Researcher: The target is a Nocardia protein annotated as containing a protein-tyrosine-phosphatase-like N-terminal domain, and the binder is an 85-residue minibinder.

Target sequence, possibly a single domain: MTDSPVDSDRQYSDLTLDQQLALRAAADRLTEEFAGVARENVVNDLLHAAYDHIADHANFDNFVPLLAERYTRELLHAADEQRTGGRSTTDA

Starting binder: SLSDSERKDEIVKFLMGKLESITPDTIDSIVDEALRRLPSFGISRRMWRLAAKYLLEAKLAGDSDRKTRALLAPIANVAIAANNN

Here is the predicted structure of the unmutated complex.
Amino acid sequence: MTDSPVDSDRQYSDLTLDQQLALRAAADRLTEEFAGVARENVVNDLLHAAYDHIADHANFDNFVPLLAERYTRELLHAADEQRTGGRSTTDA
Amino acid sequence: SLSDSERKDEIVKFLMGKLESITPDTIDSIVDEALRRLPSFGISRRMWRLAAKYLLEAKLAGDSDRKTRALLAPIANVAIAANNN
């Protein structure tokens, strides 16, 4: 109902409460899913970077949290593959 | 022997150096060059291709160098952290 003040330099400055909760939930899901691959701070850094990248160019702002999670999951999946598959693929 | 921080910086530096030449058609050659020049970093072809893809997306979006580096830095960090696990 009230307009929020600008936090134009912040990643989450214009988010509704629902969007803020969506990003926090995404970070929790990814941290749990990729435990042993990346720590929570790494997951959060990726998610924030992906959110900022997508939000600047989004035509559909209500999808930004989901897309940011997808970008982050893709990267974490590749990191998991690197940890588990790339190290031992050449063993005889 | 480079520290993890120095390796992260080299990854970002390599990718930023490709900003002018990157296109959808050069991504694979850029990845091949990364694997040739930085093989001791242990970063997979898939991870390099994802980083290059996001570099291309930043270029096409017209992102500043600062914003592009802000996108690439966490990617480099996870690539190095996963390799050390």

What is the site like?

Modeller: It is a mostly helical surface, where target V42, L46 and L75 lie among polar residues such as H53, D56, E74 and Q82. Every structure and outcome here is a computed prediction, untested by experiment.

Researcher: Binder V78, in helix 4, rests against target V42 and L46. What does V78R do to the interaction?

Modeller: It is predicted to loosen it greatly, leaving no reliable binding pose. A long, charged arginine probably cannot fit this hydrophobic patch.

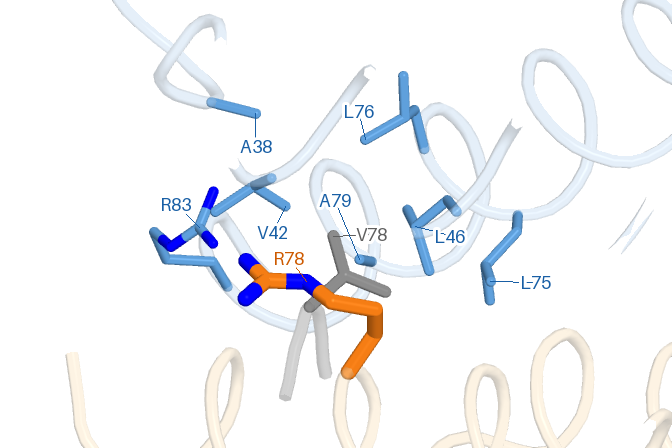
Binder V78R near target V42, L46 and L75, with the old side chain gray, the new one orange and target residues blue. Each close-up shows one of several predicted models, with close polar atoms joined by dashes; a bond that most other predictions lack is treated as absent in the text.

Researcher: Binder D63, in a loop, hydrogen-bonds to target H57 and lies near target D56. Is D63S better, worse or the same?

Modeller: Better, by prediction, so it becomes the incumbent. The serine only grazes target D56, and binder K67 loses a hydrogen bond to the target backbone. Relieving repulsion between two aspartates probably outweighs the lost bonds.

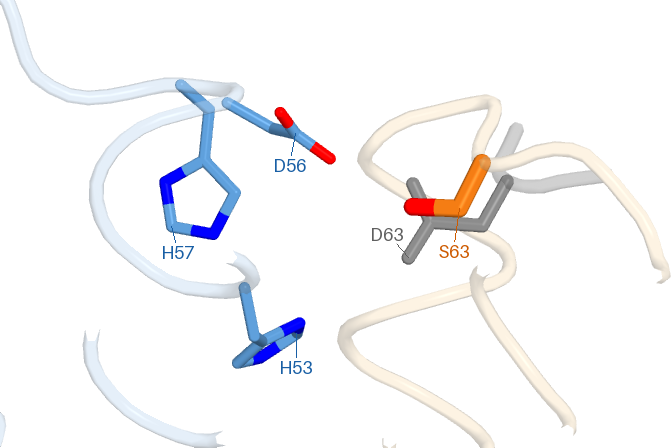
Binder D63S beside target H53, D56 and H57.

Researcher: Binder K8, in helix 1, has no lasting target contact. Could K8R weaken the interaction?

Modeller: Yes, it likely does. Arginine makes no lasting contact either, and binder Y54 gains a hydrogen bond to the backbone of target Y71, so the contacts don't explain the decline.

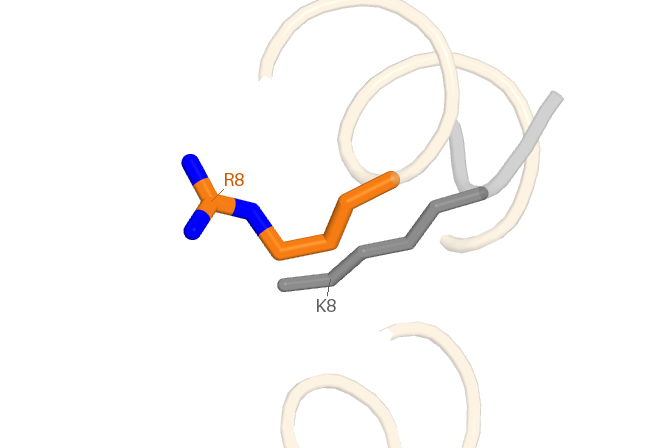
Binder K8R, with no target residue close enough to draw.

Researcher: Binder Y54, in helix 3, lies against target Y71 and L75 and hydrogen-bonds to target E74. Is it true that Y54S would impair recognition?

Modeller: True, predicted recognition suffers badly. Serine hydrogen-bonds to target Y71, but binder E57 loses its contacts with that residue, and binder K53 loses its salt bridge to target E74. In this incumbent, the ring may support the surrounding contacts.

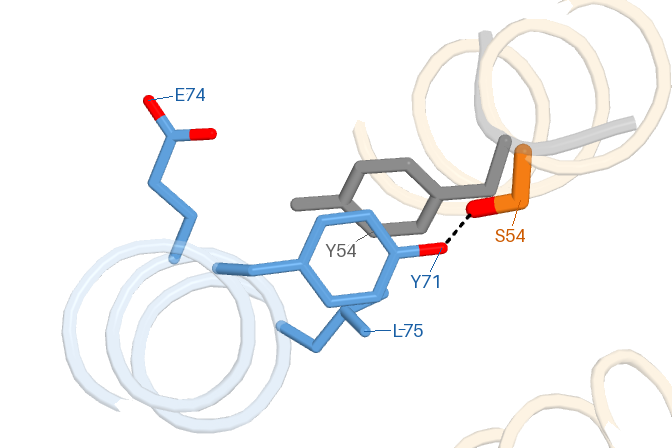
Binder Y54S beside target Y71, E74 and L75.

Researcher: Binder L50, in helix 3, sits against target E74 and L75. Should I worry that L50H might wreck binding?

Modeller: Yes, binding is predicted to worsen sharply, and no dependable pose emerges. A polar ring is probably a poor substitute for leucine against target L75.

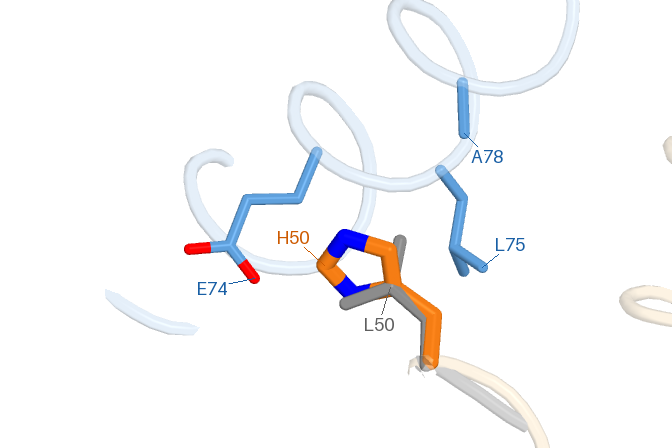
Binder L50H, overlaid on the earlier design's pose, near target E74, L75 and A78.

Researcher: Binder L60, also in helix 3, makes no steady target contact. Is L60E predicted to strengthen or weaken binding?

Modeller: Neither; predicted binding stays about the same, and the incumbent remains. Binder P74 picks up contact with target A49, but the glutamate stays clear of the target, which probably explains the tolerance.

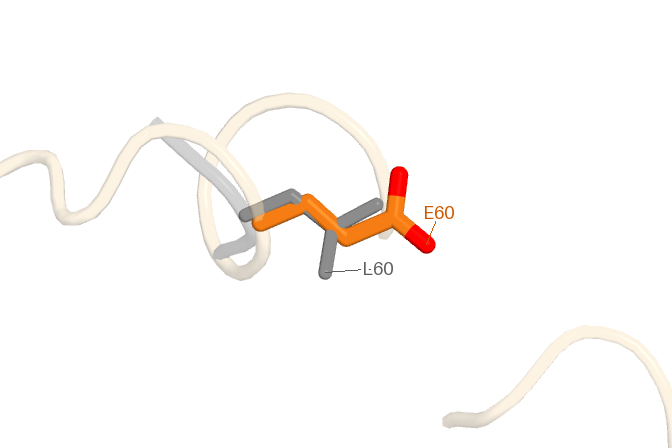
Binder L60E, with no target residue within drawing range.

Researcher: Binder Y54 touches target Y71, E74 and L75, while binder A79, in helix 4, hydrogen-bonds through its backbone to target Q82. What do Y54P and A79R do together?

Modeller: They loosen the modelled interaction drastically, with no trustworthy pose. Proline may disrupt helix 3 and arginine may crowd the interface, but their effects can't be separated.

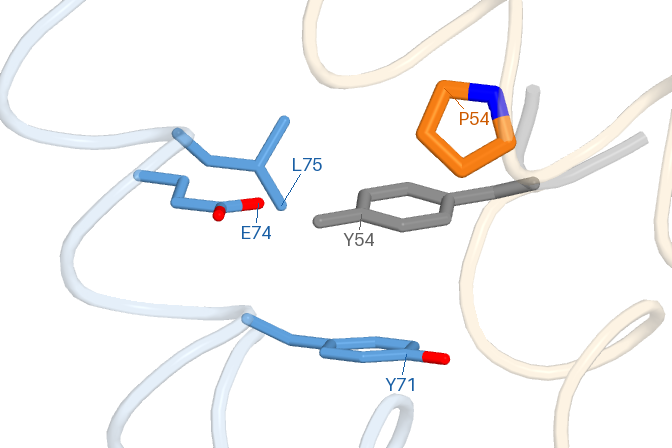
Binder Y54P, superimposed on the earlier design's pose, near target Y71, E74 and L75.

Researcher: Binder I43, in a loop, just brushes target Q82. How does I43L compare with the incumbent?

Modeller: It is predicted to be worse. Leucine brushes the same residue, while binder E57 stops packing against target Y71. The different branching might shift helix 3, but the local contacts offer no explanation.

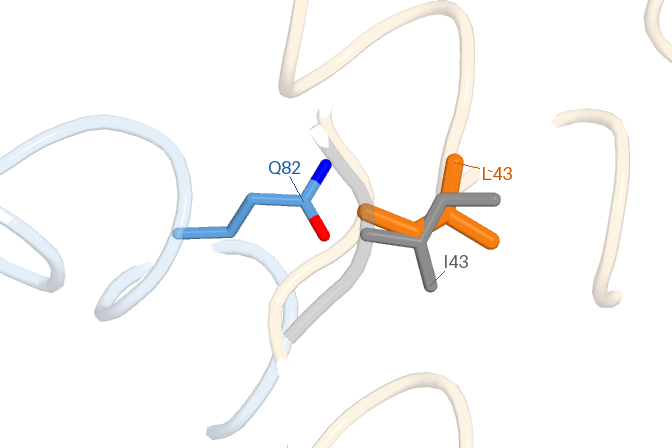
Binder I43L beside target Q82.

Researcher: Back to binder L50, against target E74 and L75. Could L50K weaken the interaction?

Modeller: Yes, severely, according to the prediction, which finds no convincing pose. Lysine could in principle pair with target E74, but together with the histidine result, this suggests the position needs hydrophobic packing.

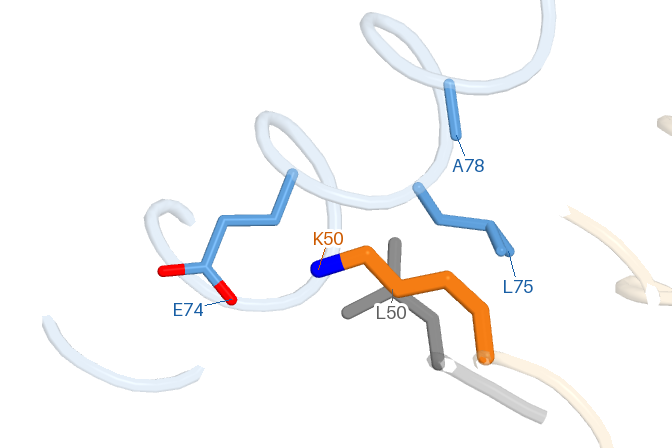
Binder L50K near target E74, L75 and A78.

Researcher: Binder E57, in helix 3, hydrogen-bonds to target H53 and Y71 and also leans on that tyrosine. E57K would impair recognition: true?

Modeller: True, the predicted impairment is large. Lysine keeps both kinds of contact with target Y71, and binder Y54 gains a bond to that residue's backbone, but the bond to target H53 disappears. That histidine probably prefers a hydrogen-bond acceptor to a positive charge.

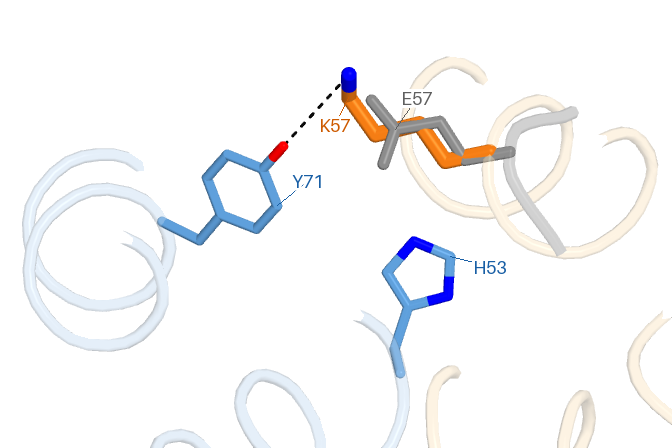
Binder E57K beside target H53 and Y71.

Researcher: Binder E57 bonds to target H53 and Y71, and binder P74, in helix 4, contacts target D45 and L46. Is E57A with P74D cause for concern?

Modeller: Yes, predicted binding falls steeply, and no pose is credible. Alanine cannot make the glutamate's hydrogen bonds, and aspartate would bring a like charge near target D45. Either or both could be responsible.

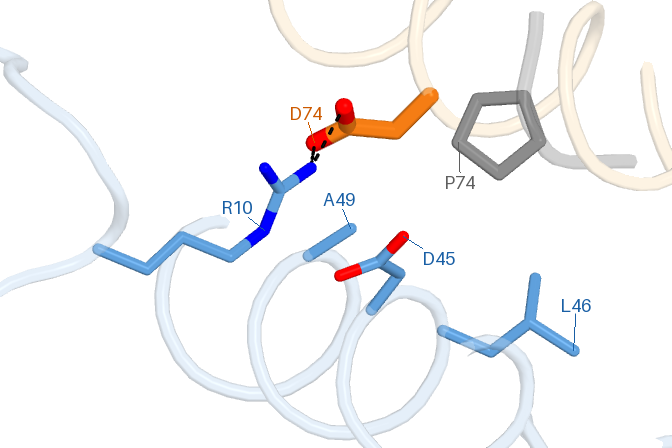
Binder P74D near target R10, D45, L46 and A49.

Researcher: Binder Y54 meets target Y71, E74 and L75, and binder L71, in helix 4, covers target A49 and H53. Should Y54W with L71G strengthen or weaken binding?

Modeller: The pair is predicted to weaken it greatly. Tryptophan reaches target A49, A50, H53 and Y71, while glycine scarcely meets A49. Binder S63 gains a hydrogen bond to target D56, but binder K53 loses its salt bridge. Lost leucine packing, a more flexible helix or the relocated ring could each contribute.

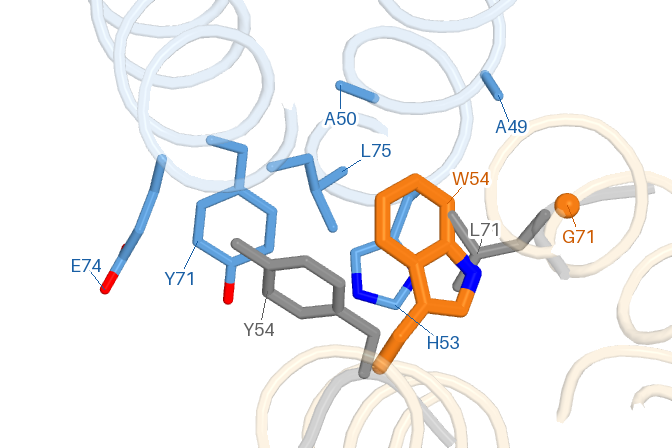
Binder Y54W and L71G among target A49, A50, H53, Y71, E74 and L75.

Researcher: Binder P74 contacts target D45 and L46. What does P74A alone do to the interaction?

Modeller: It tightens the predicted interaction and becomes the incumbent. Alanine keeps only the contact with target L46, binder M47 gains packing against target L75, and the salt bridge from binder K53 goes. Alanine suits a helix better than proline, which may let helix 4 settle more favorably.

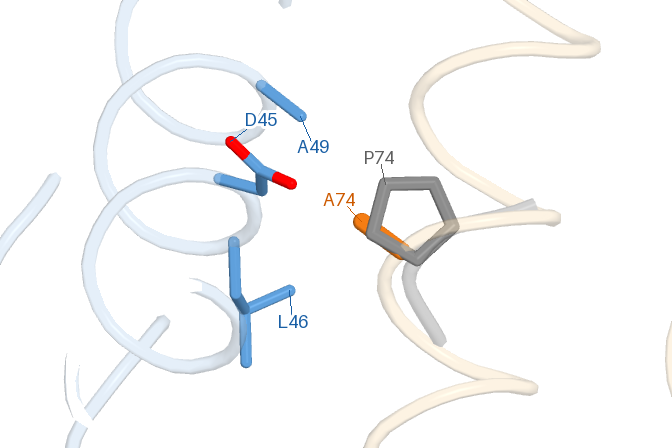
Binder P74A beside target D45, L46 and A49.

Researcher: Binder A79 has its backbone hydrogen bond to target Q82. Does A79L come out better, worse or the same?

Modeller: Far worse, in the prediction. Leucine loses that bond and hardly reaches target L75. Binder K53, Y54 and K67 gain contacts, but binder E57 loses its bond to target H53, and binder N83 its packing against Q82. The extra bulk probably displaces the helix, which would also fit the earlier candidate containing A79R.

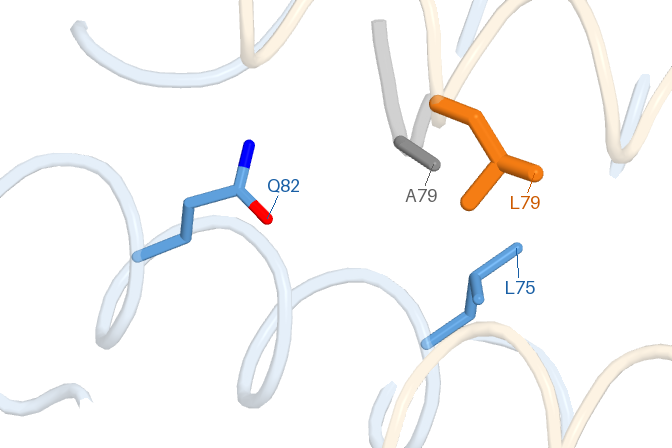
Binder A79L near target L75 and Q82.

Researcher: Binder G42, in a loop, skims target Q82, and binder Y54 still contacts target Y71, E74 and L75. Could G42R with Y54S weaken the interaction?

Modeller: Unlikely; the pair is predicted to strengthen it, and both replacements enter the incumbent. Arginine only skims target Q82, and serine hydrogen-bonds to target Y71. Binder M47 trades target L75 for Q82, binder A81 meets target A38, and binder E57 lets go of Y71. Y54S fared badly before, so context evidently matters, but G42R and the inherited P74A are both new since then, and neither can be singled out.

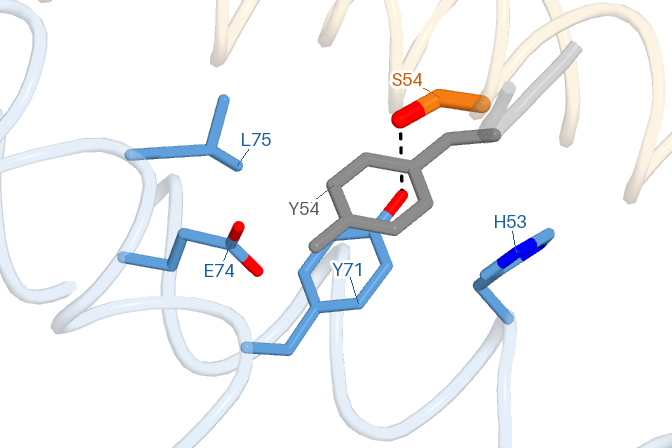
Binder Y54S near target H53, Y71, E74 and L75.

Researcher: Binder A61, in helix 3, touches target H57, and the binder's terminal N85 hydrogen-bonds to the backbone of target V37. Would A61V with N85Q impair recognition?

Modeller: No, predicted recognition stays about level, so the incumbent stands. Valine still touches target H57, while glutamine swaps the hydrogen bond for packing against target G36, V37 and R83. These edge positions may simply be forgiving.

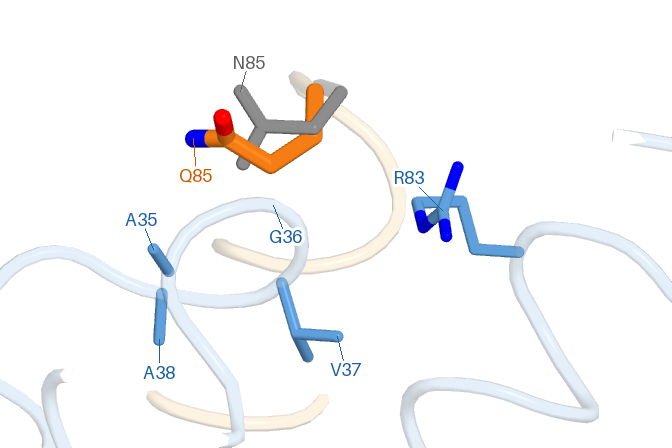
Binder N85Q near target G36, V37, A38 and R83.

Researcher: Which design is best overall?

Modeller: The one carrying G42R, Y54S, D63S and P74A. It is predicted to bind far better than the start, with a confidently modelled interface.

Final binder: SLSDSERKDEIVKFLMGKLESITPDTIDSIVDEALRRLPSFRISRRMWRLAAKSLLEAKLAGSSDRKTRALLAAIANVAIAANNN

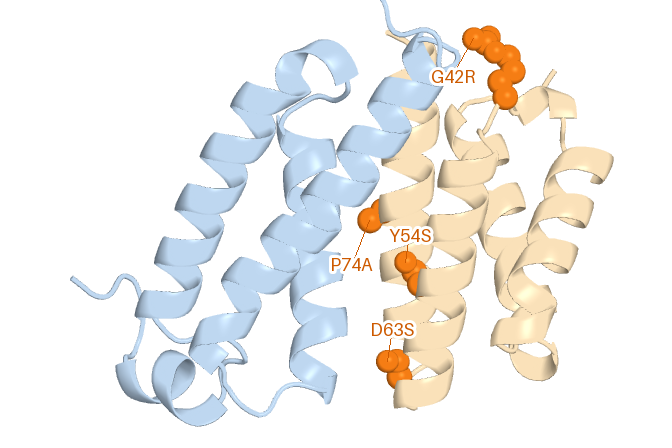
The final complex, with the target pale blue, the binder pale orange and side chains that differ from the start as orange spheres.

Researcher: What does this target want from a binder?

Modeller: The predictions favor hydrophobic side chains on helices 3 and 4, especially binder L50 against target E74 and L75, and binder V78 against target V42, L46 and L76. Binder M47, L71 and I75 extend that surface, though none is varied alone. Alanine suits binder position 74, against target L46, and position 79, whose backbone bonds to target Q82.

Around that core, they favor binder E57 bonding to target H53, and a neutral serine at binder 63 near target D56. The final model also has salt bridges from binder R46 to target E81 and binder K67 to target D56. Serine at binder 54 is favored only in the company of R42 and A74.

On the binder, the predictions argue against polar or charged side chains at 50, arginine at 78, bulk at 79, lysine at 57 and aspartate at 63. Even conservative replacements with little or no target contact, such as K8R and I43L, can cost predicted binding.